The target is a DUF4365 domain-containing protein from Alphaproteobacteria, or possibly one domain of it. Its site lies mostly along a helix near the C-terminus, where hydrophobic side chains sit among charged ones, with nearby strands and loops completing the surface.

Target sequence: MGRGGAGALQVVSITIQHTQECLCSAHIQALAGVAGVNLALGHCHDYGVDGQFDPVVIRGRRRITSGFPLQFQAKATTRWSMDEGHVVYDLEAKTFDDMVTRTDDECTLLLVLLCLPKEQGDWHATASHSTVLKNCCYWHVLRGEPCGGDTTKRIRIPEGQVLTPQSLLELMEAEKLRRMQSWR

Starting minibinder sequence: METLYIVISLSILEAIFGTIDNIEERLIKRFNNPPWYIDEGYRMARVVTNEDTGTLEMFFEER

Here is the predicted structure of the unmutated complex.
């Protein structure tokens, strides 16, 4: 009987979706830190952007953020599969449409997709010698025509598009090259 | 003397540039012809594709 607790409240957990979002943020923060790039979360009035990666440069004797950021929208899911070398995921059609309508004059907007194990008990493991955040984030640049009224859009991400400190640096260098006006 | 070595997989390059044809050739031409170095603090570059690794390789020497 838990009745003696005048003023006591039942402690409840955050939602399972919020837990997935926290884990996705942890994956991304770890990747940015190891890559040595600045991460800005929750940033921006371009709706549908969860954050961006900023290059860090030395200007004179100071480290500053500079150059061309790489923006991202983050999703976490247990509803994904592997088919013919691709990660298959059903993205909200509105999100797909917003992402594919970005123009070449804007920052590249990545999809970052954390593909979690189906069972929540498998998402995270802590030991005295290591902490494991299970599975990985995949990255993708969405292209195509807006869906036009579907509820979801099935996307296929090549399985080799794993977001790592190395692929993040390569993506950012490619974005820098894309944004340099003089290459035209 | 510091050498900057940048390697970008061709698949990442294609994903980022998307709609731009012949981007590898354009980048090679752009960076093998100065004066792009002024804003980056480098005095020479060599840009090539590596078909064995599927990468664009960029070599820069600091001035």

All structures and effects described here come from computation, and none has been measured in an experiment.

The binder has 63 residues, so any higher number belongs to the target. At the start, its first strand lies against target E170, E173 and A174, its first helix meets W139, R143 and the target helix, and its second helix reaches L177, M180 and W183. Each trial alters the parent sequence, meaning the best design so far.

What happens when the first trial combines I16->Q, R30->S and M58->W? Predicted affinity is far lower. In the parent, I16 of the first helix rests against target L171, A174 and R178, while R30 touches target W183 and M58 touches L177. The variant cannot be placed reliably. A polar amide in a hydrophobic spot is a plausible cause, but so is crowding by tryptophan.

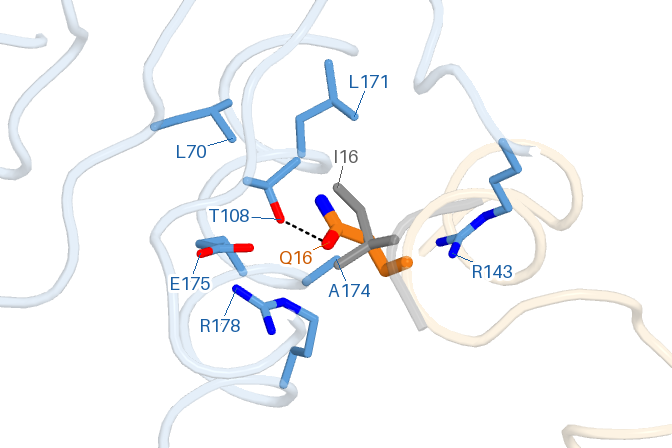
I16->Q near target L171, A174 and R178, with the old side chain gray, the new one orange and target residues blue. Dashes in these pictures mark polar contacts in a single prediction; the description keeps to bonds found in a majority of the models.

How does the binder respond to S9->P, F17->L and Y37->D? The set is predicted to be harmless, but brings no gain and is not kept. Proline, which lacks an amide hydrogen, trades a backbone hydrogen bond to target E170 for packing. Leucine retains target R178 but loses L177, and loop position 37 has no steady contact either way. The binder also shifts, which may help it accommodate these changes.

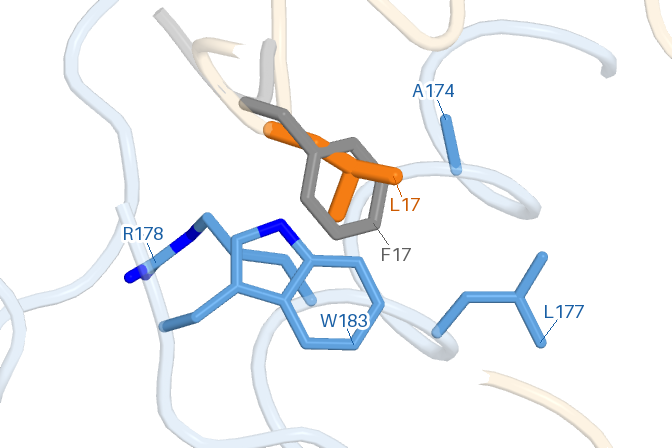
F17->L beside target L177 and R178.

What about I23->F, R30->A and F31->V, all in the second helix? They are expected to reduce affinity. F31 lies against target L177 and M180, whereas valine only grazes L177. Position 30 exchanges target W183 for Q181, which F23 hardly reaches. Poorer cover of the target's hydrophobic side chains is a likely cost.

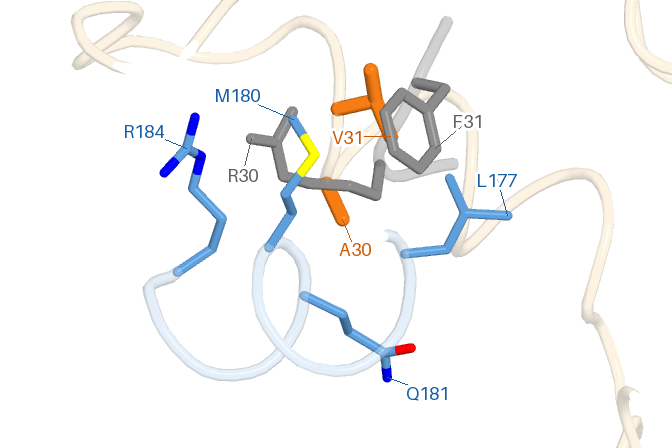
R30->A and F31->V near target L177, M180 and Q181, with the old binder superimposed on the new pose.

How do I6->L, I12->Y, I20->D and E40->K fare? They are predicted to be very harmful, and no dependable binding arrangement emerges. I12 sits among target W139, S167, E170 and L171, where tyrosine may be too bulky. E40 forms a salt bridge with target K176, which lysine could repel. I6 leans on target E173 and I20 has no lasting contact, but the blame cannot be divided among the four.

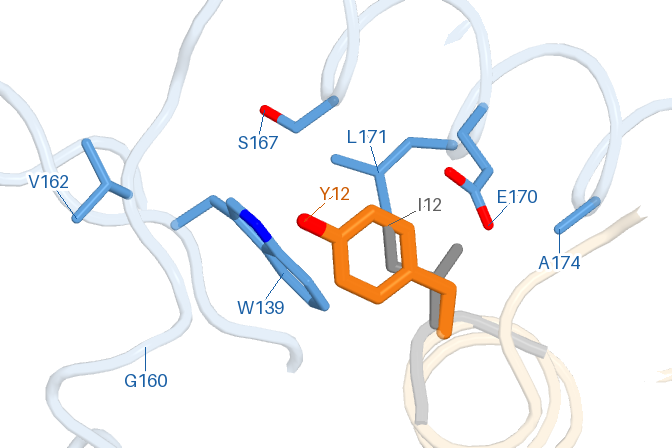
I12->Y among target W139, S167, E170 and L171.

What follows from S9->T, A15->L and G18->P? Predicted affinity is lower. Threonine adds a hydrogen bond to target E170, leucine reaches H140 as well as W139, and proline settles against R143. However, binder I16 loses its backbone hydrogen bond to R143. A rigid proline just after the first helix may distort that region enough to outweigh the added contacts.

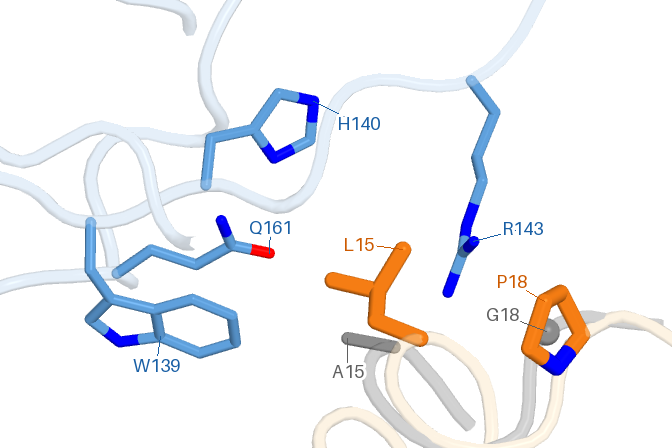
A15->L and G18->P beside target W139, H140 and R143.

What if the substitutions are S9->Y, I16->K and G18->E? These are expected to reduce affinity sharply. In the parent, S9 bonds to target E170 and G18 brushes R143, but the variant's contacts are too uncertain to describe. Burying a charged lysine where I16 meets target L171 and A174 is probably costly.

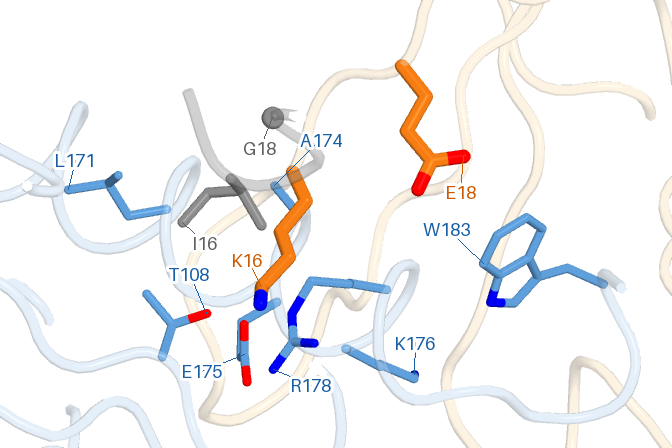
I16->K and G18->E overlaid on the parent's pose, near target L171, A174 and R178.

Does the picture change with I16->T, G18->Y and E40->D? Predicted affinity is again far lower, with no trustworthy placement. Threonine is branched like isoleucine but smaller and polar, so it may suit target L171 and A174 poorly. The shorter aspartate could also strain the salt bridge to target K176, and tyrosine removes glycine's flexibility from the loop.

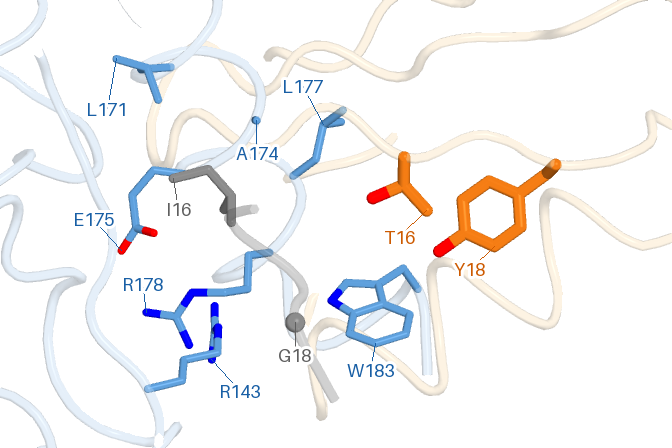
I16->T and G18->Y overlaid on the parent's pose, near target R143, L171 and R178.

What comes of V7->Y, I8->K, S9->Y and F17->Q? The combination is predicted to be strongly harmful. Both tyrosines hydrogen-bond to target E170, and Q17 bonds to Q181. Yet position 8 lets go of target E173 and A174, position 17 loses L177, and binder I16 loses L171. New polar bonds apparently cannot replace the original packing, even with Y7 now lying along the target helix.

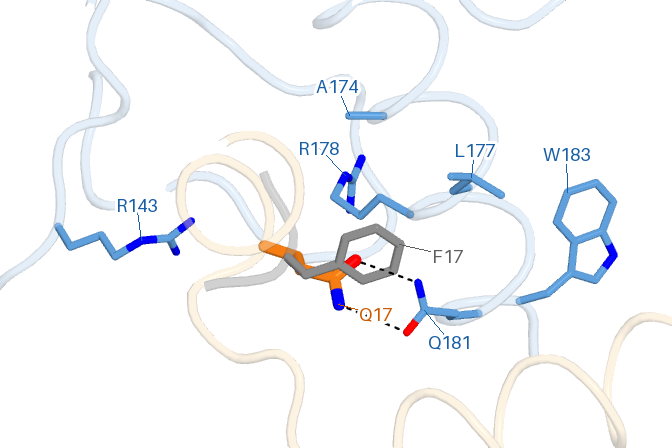
F17->Q near target L177, R178 and Q181.

How does a trial of V7->I, I16->V and T19->V turn out? It is expected to reduce affinity. Positions 7 and 19 have little or no target contact, before or after. V16 keeps the backbone bond to target R143 and touches A174, E175 and R178, but no longer L171. This suggests that even one carbon of reach matters here.

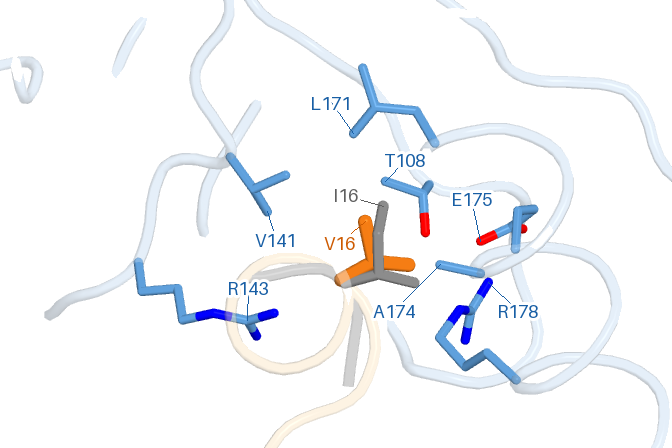
I16->V among target R143, L171, A174 and E175.

What is the effect of I20->M, I23->M, R26->E and L27->S? Predicted affinity is much lower, and the binder's position becomes uncertain. Of the original residues, only L27 steadily touches the target, at L177. Serine would remove that hydrophobic surface, and the substitutions together might disturb how the second helix sits within the binder.

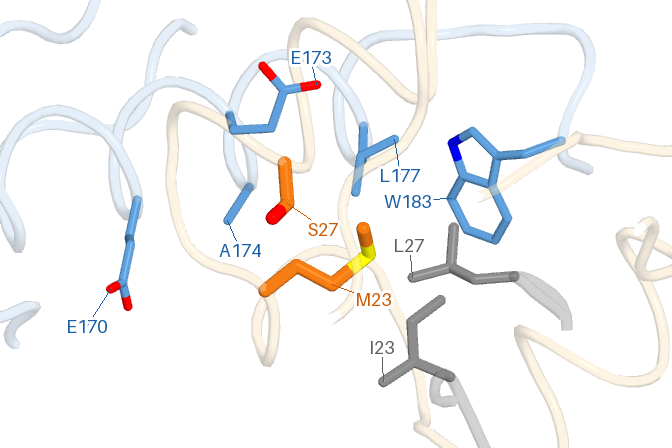
L27->S and I23->M overlaid on the parent's pose, near target A174, L177 and W183.

What do the loop substitutions P34->F, W36->Y and D39->E bring? They are predicted to be helpful, and all enter the parent sequence. P34 has no steady partner, but phenylalanine lies against target M180, and aromatic rings pair well with methionine. Positions 36 and 39 make no stable contact in this model. The new packing may explain the gain, although binder I8, R30 and F31 loosen their respective contacts with target A174, W183 and L177.

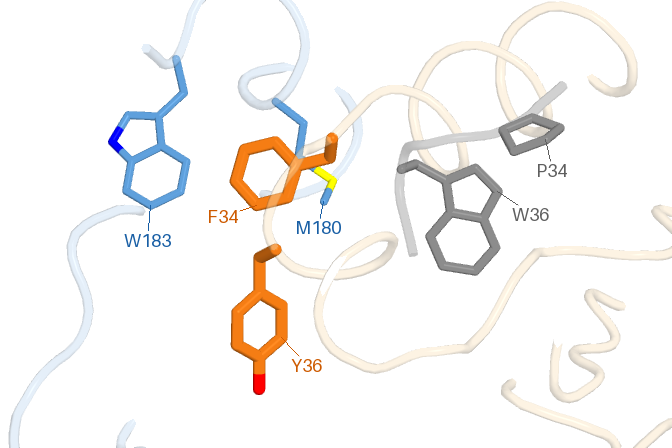
P34->F and W36->Y near target M180 and W183, with the old binder superimposed on the new pose.

How does this parent take I6->Y, S9->N and F17->V? The trio is expected to reduce affinity greatly. Y6 only skims target E173, N9 loses the backbone bond to E170, and V17 keeps R178 but not L177. Both the first strand and position 17 seem to lose grip, despite new contacts from binder I8, L13 and L27.

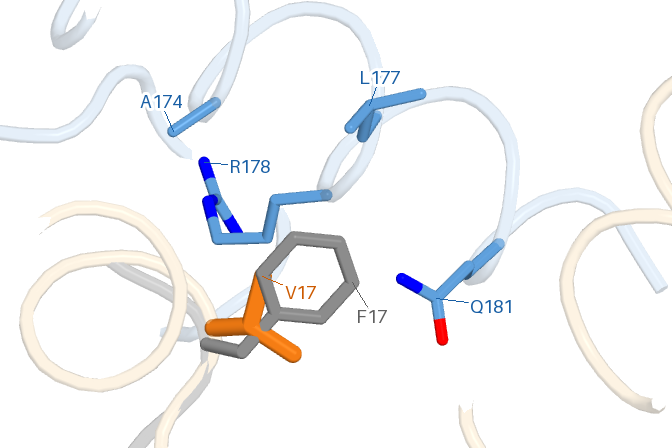
F17->V beside target L177, R178 and Q181.

What happens with L13->Q, A15->R and F17->Q in the first helix? They are predicted to be severely harmful, leaving no reliable model of the complex. In the parent, L13 meets target A174, A15 meets W139, and F17 meets L177 and R178. Making all three polar or charged probably strips away much of the helix's hydrophobic binding face.

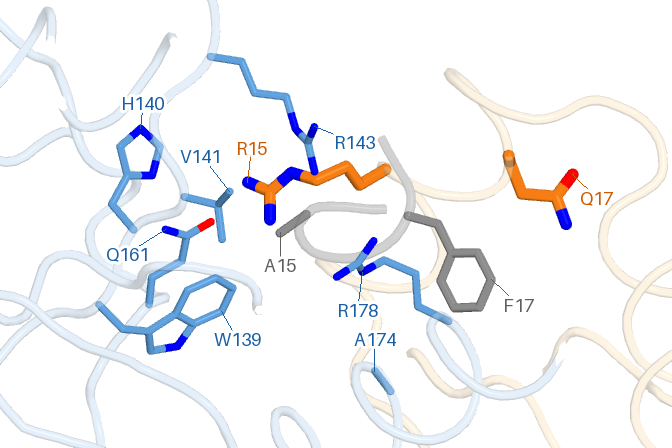
A15->R and F17->Q overlaid on the parent's pose, near target W139, R143 and R178.

And what of Y5->F, I12->A, I16->L and F31->I? Predicted affinity is lower. Alanine keeps target W139 and L171 but gives up S167 and E170. L16 loses target L171 and R178 despite matching isoleucine in size, which hints that shape matters too. F5 stays off the target, and closer contact between I31 and target L177 does not rescue the set.

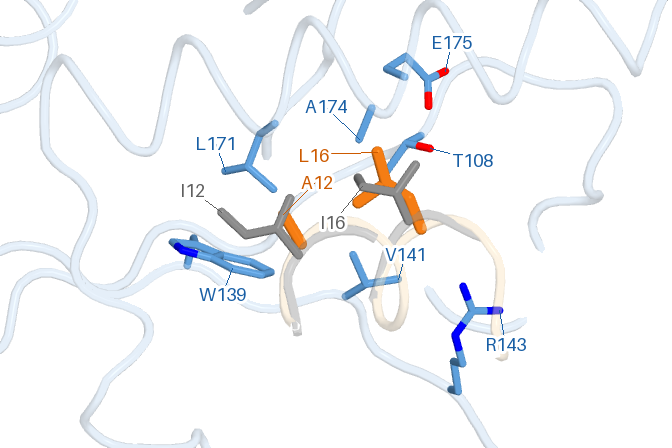
I16->L and I12->A among target W139, L171 and A174.

Where do Y5->K, T19->N and I28->Y lead? Predicted affinity is higher, and the variant becomes the parent sequence. None of these positions steadily touches the target before or after, so their own contacts do not explain the result. Elsewhere, I8 regains target A174, F31 regains L177, and R30 bonds to the backbone of W183, while binder L27 leaves L177.

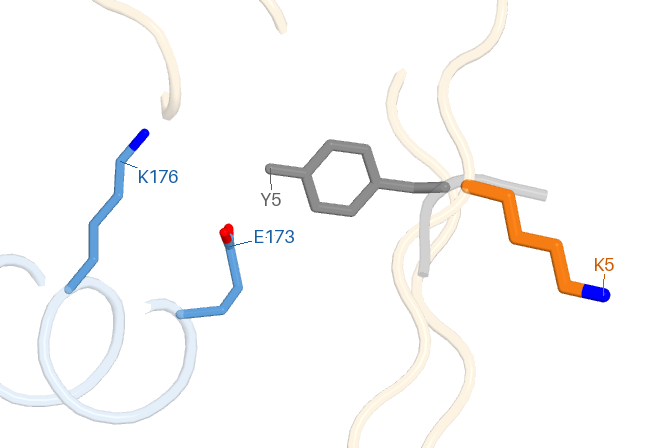
Y5->K with target E173 and K176.

What results from I8->V, S9->P, R43->Y and R63->Q? They are expected to enhance affinity and are carried forward. V8 keeps target E173 but not A174, and P9 rests against E170 in place of serine's hydrogen bonds. Positions 43 and 63 remain without steady contacts. The benefit may be indirect, since binder L13 now meets target A174, Y36 makes a backbone bond to K176, and I38 reaches M180.

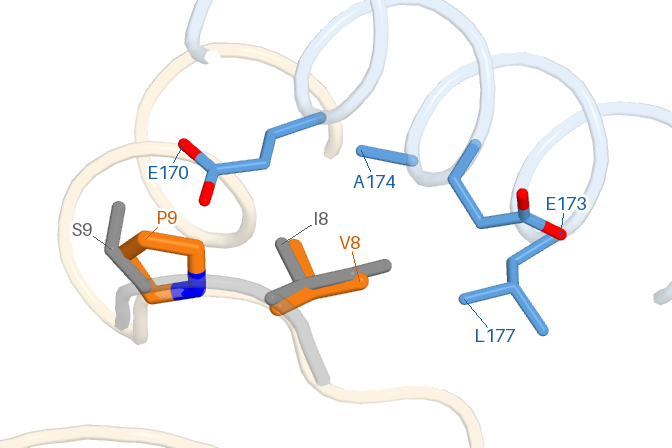
I8->V and S9->P beside target E170, E173 and A174.

How do V8->I, F17->L and I38->P compare with that parent? They are predicted to be harmful. I8 recovers target A174, but L17 loses L177 and Q181. P38 gives up target M180 and W183, and binder Y36 loses its backbone bond to K176. Since F17->L appears in a harmless set earlier, the loop disruption may matter more, though the trial does not isolate it.

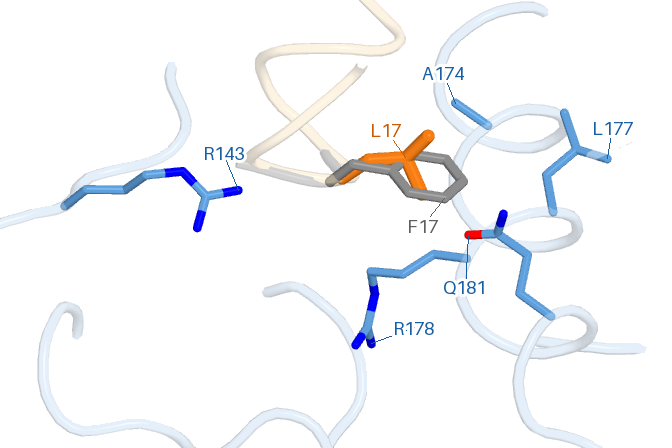
F17->L near target L177, R178 and Q181.

What do L13->F, A15->H and F31->H do? They are expected to reduce affinity substantially. F13 adds target L177, and H15 adds V141 and a hydrogen bond to Q161. Meanwhile H31 loses target Q181, and binder F34 separates from M180 and W183. Bulkier residues on the first helix may pry the other end of the interface loose, or the more polar histidine may be a poor replacement for F31.

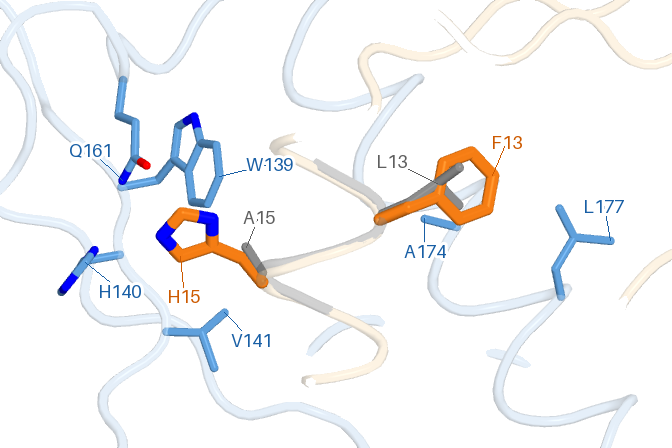
A15->H and L13->F near target W139, Q161, A174 and L177.

The best design overall carries Y5->K, I8->V, S9->P, T19->N, I28->Y, P34->F, W36->Y, D39->E, R43->Y and R63->Q. Its predicted affinity is far higher than that of the starting binder, and its interface is modelled with confidence.

Final sequence: METLKIVVPLSILEAIFGNIDNIEERLYKRFNNFPYYIEEGYYMARVVTNEDTGTLEMFFEEQ

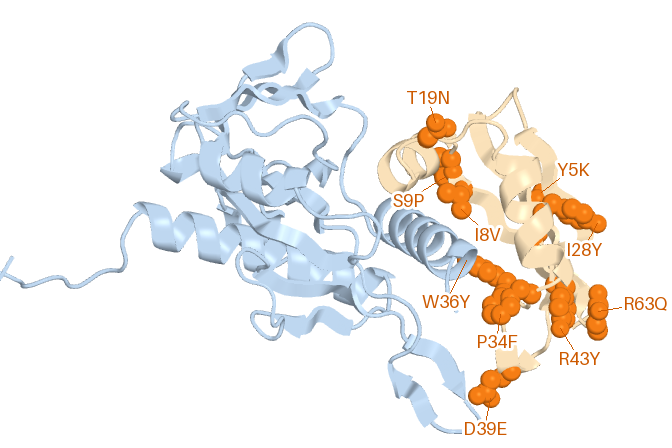
The whole final complex, with the target pale blue, the binder pale orange and side chains that differ from the start as orange spheres.

So what does this target want from a binder? Substitutions always come in groups here, so preferences at single positions are inferences. The predictions favor a hydrophobic face on the first helix: isoleucine at 12 against target W139 and L171, a small alanine at 15 beside W139, and isoleucine at 16 against L171 and A174, with the backbones of 15 and 16 bonding to R143. Leucine at 13 and phenylalanine at 17 extend this face over target A174, L177 and R178. On the first strand, compact nonpolar I6, V8 and P9 lie against target E173 and E170.

Toward the target's C-terminus, the predictions favor large hydrophobic side chains, with binder F31, F34 and I38 together covering L177, M180 and W183. Polar contacts border this patch in the final model, where binder R30 bonds to the target backbone, Y36 bonds to E173 and K176, and binder E39 forms a salt bridge with target R59.

The predictions argue against replacing I16, since every set that does so fares worse. They also disfavor polar or charged residues on the first helix's binding face, smaller side chains at 31, and proline at 38. Extra contacts alone are a poor guide, because several variants gain hydrogen bonds while losing hydrophobic packing and end with lower predicted affinity.